Fitting a nanobody to an FMN-binding protein

A glutamate sits in an acidic loop near the tail of our target, an FMN-binding protein from a Desulfobacteraceae bacterium. Just before that loop, a helix ends in a greasy run of leucine, valine and leucine, and nearby a strand offers its backbone for hydrogen bonding. Our starting nanobody reaches across these features with its binding loops, CDR1, CDR2 and CDR3, and part of its framework.

The target sequence: MTRIFPDARDYKTVSAPISGNQRKIIEQRLGFGLLPGQQDLFQYFEMTGDTGGVIGTIIAASQKGEYGAVEFVFGLDNSGVIKDIYVQRARERSQSFKDRAFLDLFVGRSLSNCADFTGLYSGEASPGVTAVIRGLVKELVCYETLVLGGDEPAIKGEIHP

The starting nanobody: EVQLVESGGGLVQAGGSLRLSCAASGSISRILASRWYRQAPGKQRELVASIRFDGIINYVDSVKGRFTISRDNAENTLYLQMNSLKPEDTAVYYCWDRIPNDQVKNYWGQGTQVTVSS

This is the structural model for those sequences.
């Protein structure tokens, strides 16, 4: 956590319950199902700085690769933009998803400014690369829907700042 | 405990303007999303406008171009500027805040009456 937010002085674990309706919304947006362990609760970390204010958010991700789970963490700034990504653990034949040249493709991206995360990567998709991209999109969609209230009732005339 | 208190309602002639405020008090880490709802007599409560911490704003079609939602994060105060008011805007207006103190929870205000006369 402190690697992504070196100025953090503390953190708080926050929980958002997942309703059946919210799960349907998330899975429809993703095009794939959530894991059984993710059916009831979404958890994330709020990072606080010297003044006690929230300086960012940490989300832990786990996504199935070819030889087990690819586990990584990423940080969001207060605008929901990816600040950094760190791979914690993976048992994959190709480890190219750990390269900064790959991970930095997603730094500065958000659901608001990027419609196609897969399209940011132009190389051959190993299972580890695919797992990182899918896991990242999954956790971003979960955060938007469950934390930011993206499951609001339909409102016509969306997106008029 | 978090409390939301609306103000700024009242009686106004059609075509007029009102500005609603919603002050949040208590132990608040931050506000993740805010909404205005309204409920006319004999009708269900309906969403009017929403604003998210990441900057996304939405309006129901019937108020688009006439109402503006905004938030002062330093004062934890939500606003609804209502222009070109119509008799069909008559309702009790409620604010709603989404706050992640320990769990993500939704909080409601008590409501403020808006009456638009023809």
């Amino acid at each position: 956590m402190t690697r992504i937010f070196p100025d953090a002085r503390d953190y708080k674990t926050v929980s958002a319950p997942i309703s059946g309706n919210q799960r349907k919304i998330i899975e429809q947006r993703l095009g794939f199902g959530l894991l059984p362990g993710q059916q009831d609760l979404f958890q994330y970390f709020e990072m606080t700085g010297d003044t006690g204010g929230v300086i960012g958010t940490i989300i832990a991700a786990s996504q199935k690769g070819e030889y087990g789970a690819v586990e990584f963490v990423f940080g969001l700034d207060n605008s929901g933009v990816i600040k950094d990504i760190y791979v914690q653990r993976a048992r994959e034949r190709s480890q190219s998803f750990k390269d900064r040249a790959f991970l930095d493709l997603f730094v500065g991206r958000s659901l608001s400014n990027c419609a196609d995360f897969t399209g940011l990567y132009s190389g051959e998709a190993s299972p580890g690369v695919t797992a990182v991209i899918r896991g990242l999109v999954k956790e971003l969609v979960c955060y938007e829907t469950l934390v930011l209230g993206g499951d609001e009732p339909a409102i016509k005339g969306e997106i008029h700042p | 405990e978090v409390q939301l208190v609306e103000s700024g309602g009242g009686l106004v002639q059609a075509g007029g303007s009102l500005r609603l405020s919603c002050a949040a008090s208590g132990s608040i880490s931050r506000i993740l999303a805010s909404r205005w709802y309204r409920q006319a007599p004999g009708k269900q409560r309906e969403l009017v406008a929403s604003i998210r911490f990441d900057g996304i704003i939405n309006y129901v079609d019937s108020v688009k171009g006439r109402f503006t939602i905004s938030r002062d994060n330093a004062e934890n105060t939500l606003y609804l500027q209502m222009n070109s008011l119509k008799p069909e805007d008559t309702a009790v207006y409620y604010c709603w805040d989404r706050i992640p103190n320990d769990q993500v929870k939704n909080y409601w205000g008590q409501g403020t009456q808006v009456t638009v006369s023809s």

All structures and binding changes here are computed, not measured in the lab. A script chooses the swaps, and each mutant is built from and compared with the baseline, the best design so far. Residues are numbered sequentially along each chain, not by an antibody scheme.

Does F to Y at position 53 weaken or strengthen the nanobody's grip? It strengthens the predicted grip, and this mutant becomes the baseline. The CDR2 phenylalanine rests against target N78. Tyrosine keeps that contact, adds packing against target L148 and hydrogen bonds to target Y143. The pose shifts, and binder R30 loses its hydrogen bond to target T57. A ring with a polar tip plausibly suits this partly greasy, partly polar patch.

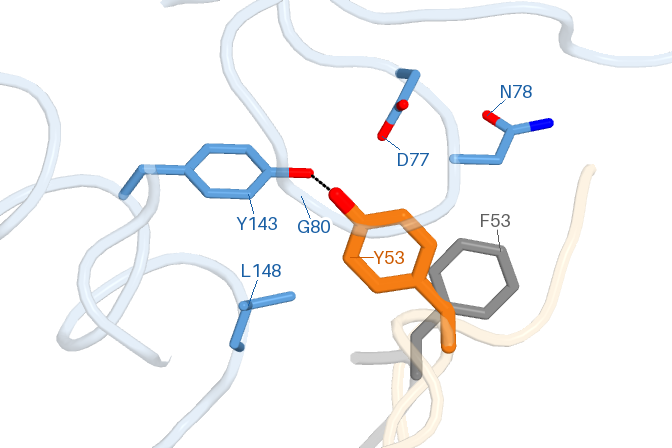
F to Y at position 53, with the old side chain in gray, the new one in orange, and target residues including N78, Y143 and L148 in blue. Only one of the repeated predictions is pictured each time, with dashes for its possible hydrogen bonds; a bond that most other predictions lack is treated as absent in the text.

Briefly, what does R to Y at position 30 do to binding? It severely impairs predicted binding. This CDR1 arginine forms a salt bridge with target E46 and lies against target V54. With tyrosine, no reliable pose emerges. A neutral ring cannot replace the charge pairing, which is a likely reason.

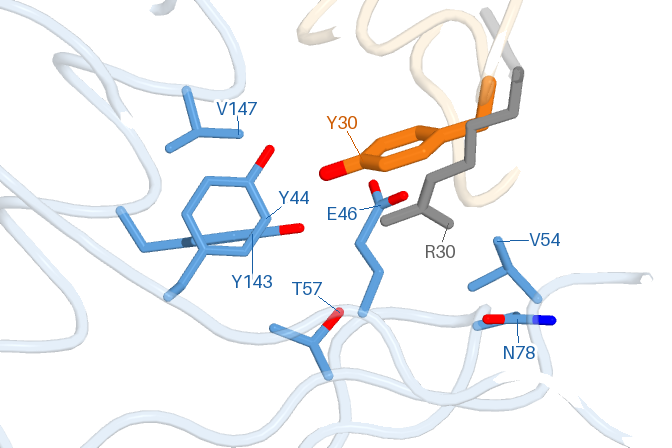
R to Y at position 30, near target E46, V54 and T57.

True or false: S to R at position 29 changes binding very little? False; predicted binding deteriorates sharply. The CDR1 serine hydrogen bonds to target K12, while the arginine mutant cannot be placed with confidence. A long, positive side chain beside a lysine may bring both crowding and repulsion.

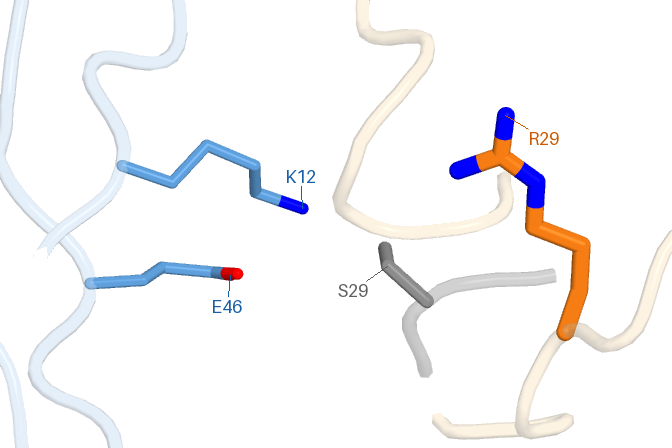
S to R at position 29, near target K12 and E46.

Does S to T at position 29 loosen or tighten the grip? It loosens the modelled grip greatly, leaving no dependable pose. Threonine keeps a hydroxyl that could in principle bond to target K12, so the contacts alone don't explain this. Both replacements are larger than serine, which hints at limited room or a sensitive loop shape.

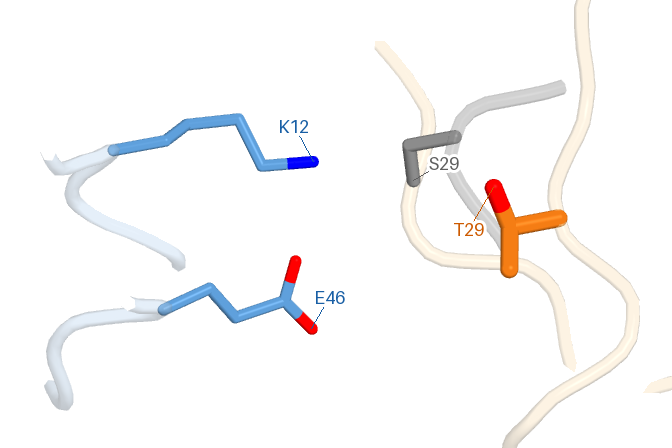
S to T at position 29, beside target K12 and E46.

In short, how does V to L at position 104 affect binding? Computed binding suffers badly. The CDR3 valine pairs backbone to backbone with target S15 and nestles against target A16. Leucine is also greasy, but the mutant's placement is uncertain. Its longer reach may disturb the backbone pairing.

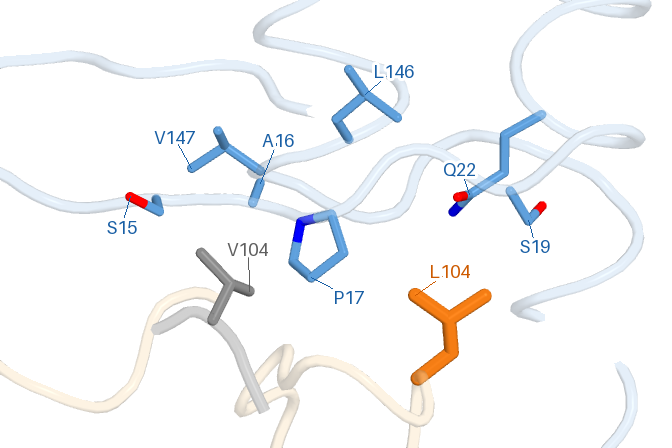
V to L at position 104, near target S15, A16 and P17.

Is it true that Q to Y at position 103 makes little difference? No, predicted binding falls steeply. This CDR3 glutamine only grazes target S15, yet tyrosine leaves the nanobody without a convincing pose. So faint a contact doesn't account for so large a loss.

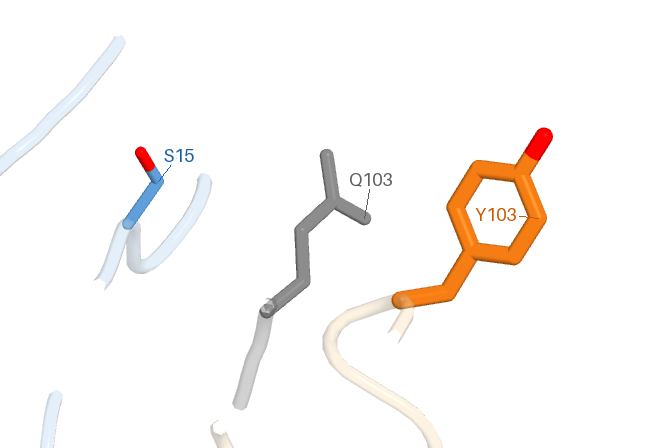
Q to Y at position 103, beside target S15.

Is the grip weaker or stronger with R to M at position 98? It is predicted to be far weaker. The CDR3 arginine hydrogen bonds to the backbone of target L146 and V147 and leans on V147 and G149. Methionine yields no trustworthy pose. The end of a helix exposes carbonyl oxygens that welcome a positive hydrogen bond donor, so a long, flexible side chain is probably not enough.

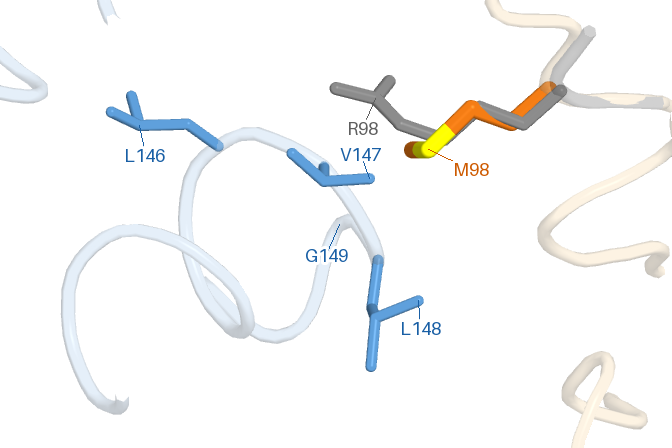
R to M at position 98, near target L146, V147 and G149.

And R to I at position 98, in brief? It heavily impairs predicted binding, with no clear docking position. Isoleucine might seem a match for target L146 and V147, but its side chain cannot bond to their backbone as arginine's does. That again suggests a polar job beside greasy residues.

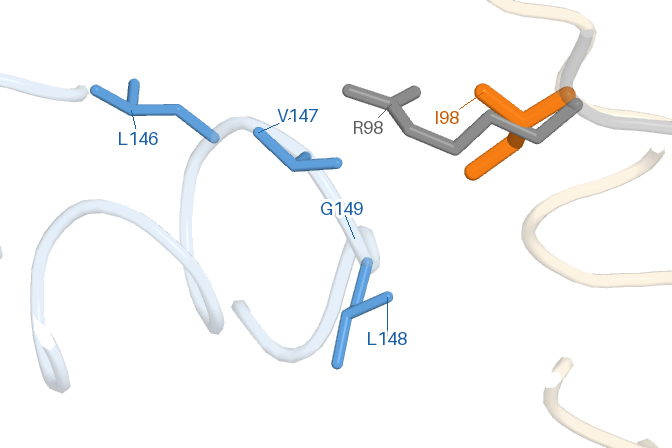
R to I at position 98, with target L146 through G149.

True or false: A to F at position 33 leaves binding much as it is? False; modelled binding gets much worse. The CDR1 alanine just brushes target L148, and the phenylalanine mutant has no settled pose. A light contact need not mean spare room, and the ring may simply not fit.

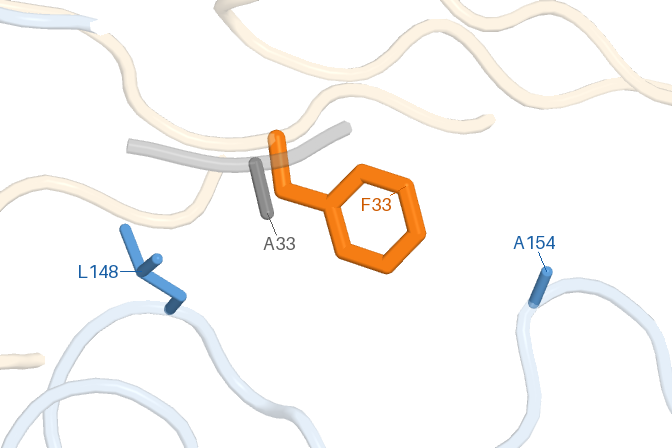
A to F at position 33, near target L148 and A154.

Does R to H at position 35 strengthen or weaken the hold? It weakens the predicted hold drastically. In the current baseline, this CDR1 arginine hydrogen bonds to the backbone of target G149. With histidine, the arrangement of the complex is in doubt. Shorter and mostly neutral, histidine is probably a poor substitute beside an acidic loop.

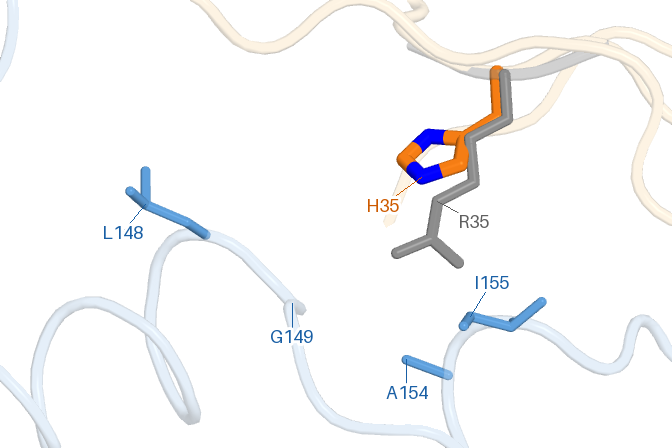
R to H at position 35, near target L148, G149 and A154.

What is the short verdict on R to V at position 35? Expected binding drops a long way, and no credible pose appears. Valine's side chain cannot reproduce arginine's hydrogen bond to target G149. As with histidine, lost reach and charge are plausible causes.

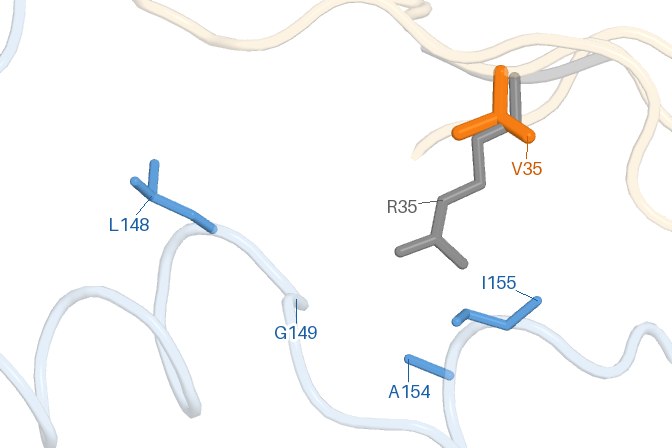
R to V at position 35, near target G149, A154 and I155.

Is it fair to say that L to E at position 32 hardly matters? No, computed binding deteriorates markedly. The CDR1 leucine sits against target V147, a hydrophobic pairing, while glutamate gives no reliable placement. Burying a charge there is likely costly, especially with target E46 nearby.

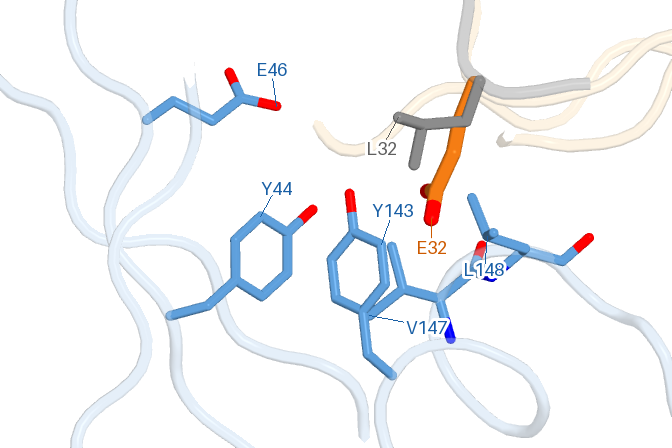
L to E at position 32, near target E46, V147 and L148.

Does N to D at position 106 weaken or strengthen the grip? It greatly strengthens the predicted grip, and the swap joins Y53 in the baseline. Neither side chain at this CDR3 position keeps a consistent contact with the target, but the pose shifts. Binder R35 gains a salt bridge with target D151, and both R35 and framework L47 now press against target E152. Binder R98 gives up its hydrogen bond to the backbone of target V147. The benefit looks indirect, perhaps through a change in how CDR3 sits, though the contacts don't reveal the cause.

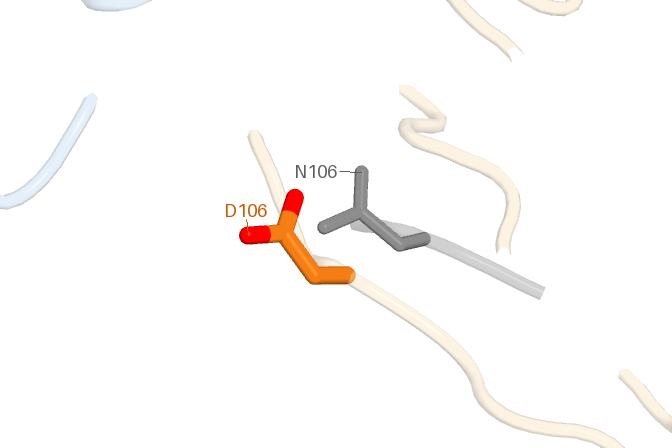
N to D at position 106, with no target residue close enough to be drawn.

Briefly, what does N to G at position 101 do? It improves predicted binding and is carried forward too. The CDR3 asparagine skims target K12, and glycine skims K12 and V14. Elsewhere, new packing appears between binder R30 and target E46, binder N58 and target I155, and binder Q103 and target P17. Glycine's flexible backbone may let the loop settle more comfortably. Binder S29 loses its hydrogen bond to target K12, so that bond appears dispensable here.

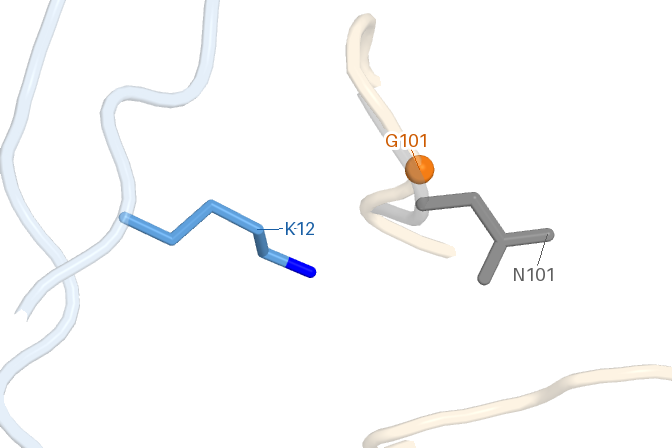
N to G at position 101, beside target K12.

True or false: compared with this baseline, G to D at position 101 changes binding very little? False; predicted binding declines, and glycine stays. Aspartate makes only glancing contact with target K12, T13 and V14, forming no salt bridge with the lysine. Binder V104 gains packing against target Y44, but binder Q103 loses its contact with target P17. Glycine's edge over both asparagine and aspartate suggests that this spot values flexibility or small size.

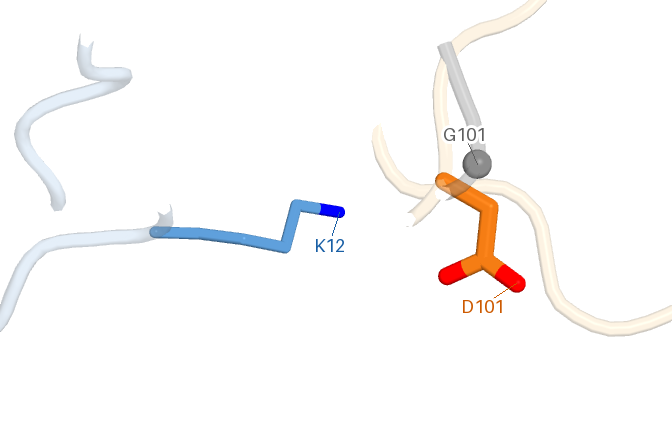
G to D at position 101, beside target K12.

Does R to P at position 98 tighten or loosen the hold? The modelled hold is far looser. In this baseline, the arginine bonds to the backbone of target T145 and L146, lies against L146 and V147, and forms a salt bridge with D151. The proline mutant finds no convincing pose. Like methionine and isoleucine, proline lacks arginine's charge and side-chain donors, and it may distort the loop as well.

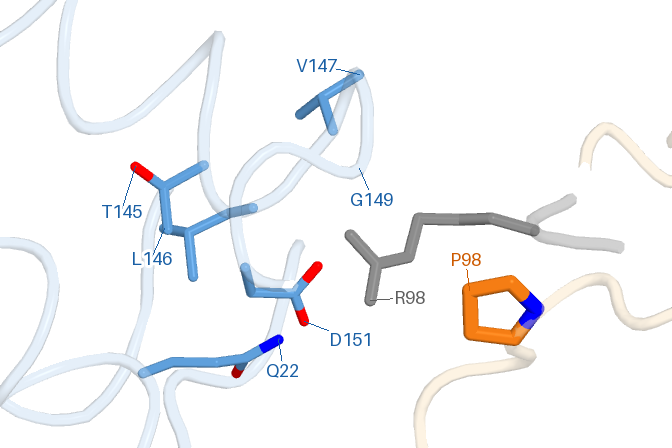
R to P at position 98, near target T145, L146, V147 and D151.

How does R to N at position 35 affect binding? It sharply impairs predicted binding. The arginine now bonds to the backbone of target G149 and forms salt bridges with D151 and E152, also resting against the latter. Asparagine leaves the pose uncertain. It can donate hydrogen bonds but is short and neutral, so polarity alone seems insufficient.

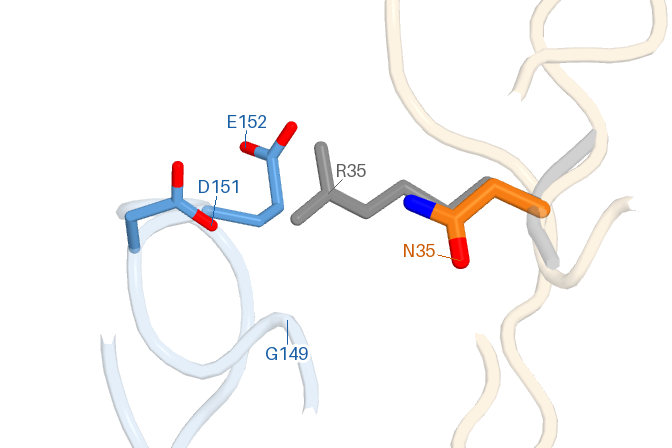
R to N at position 35, near target G149, D151 and E152.

The best design overall carries F to Y at position 53, N to G at position 101 and N to D at position 106. Its predicted binding is far better than the starting nanobody's, and its interface is modelled with confidence.

The final sequence: EVQLVESGGGLVQAGGSLRLSCAASGSISRILASRWYRQAPGKQRELVASIRYDGIINYVDSVKGRFTISRDNAENTLYLQMNSLKPEDTAVYYCWDRIPGDQVKDYWGQGTQVTVSS

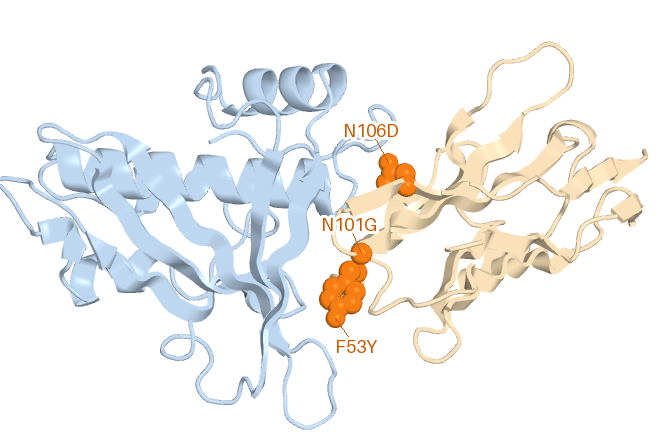
The whole final complex, with the target in pale blue, the binder in pale orange and the side chains that differ from the start as orange spheres.

So what does this target want? The predictions favor long, positive side chains facing its acidic residues and exposed backbone: binder R30 at target E46, binder R35 at target G149, D151 and E152, and binder R98 at the helix end and D151. They also favor modest hydrophobic side chains, with binder L32 on target V147 and binder V104 on target A16, while binder D102 and V104 pair with the backbone of target S15. Other contacts go untested, including binder R52 with target E144 and framework Y37 and L47 with target E152.

Around that core, the predictions prefer tyrosine at binder position 53, although only its packing against target N78 persists in the final complex. They also prefer glycine at 101 and aspartate at 106, which seem to help indirectly. They argue against replacing the arginines at 30, 35 and 98, putting a negative charge at 32 or 101, or adding bulk at 29, 33, 103 or 104, even when the swap looks conservative or the original contact looks slight.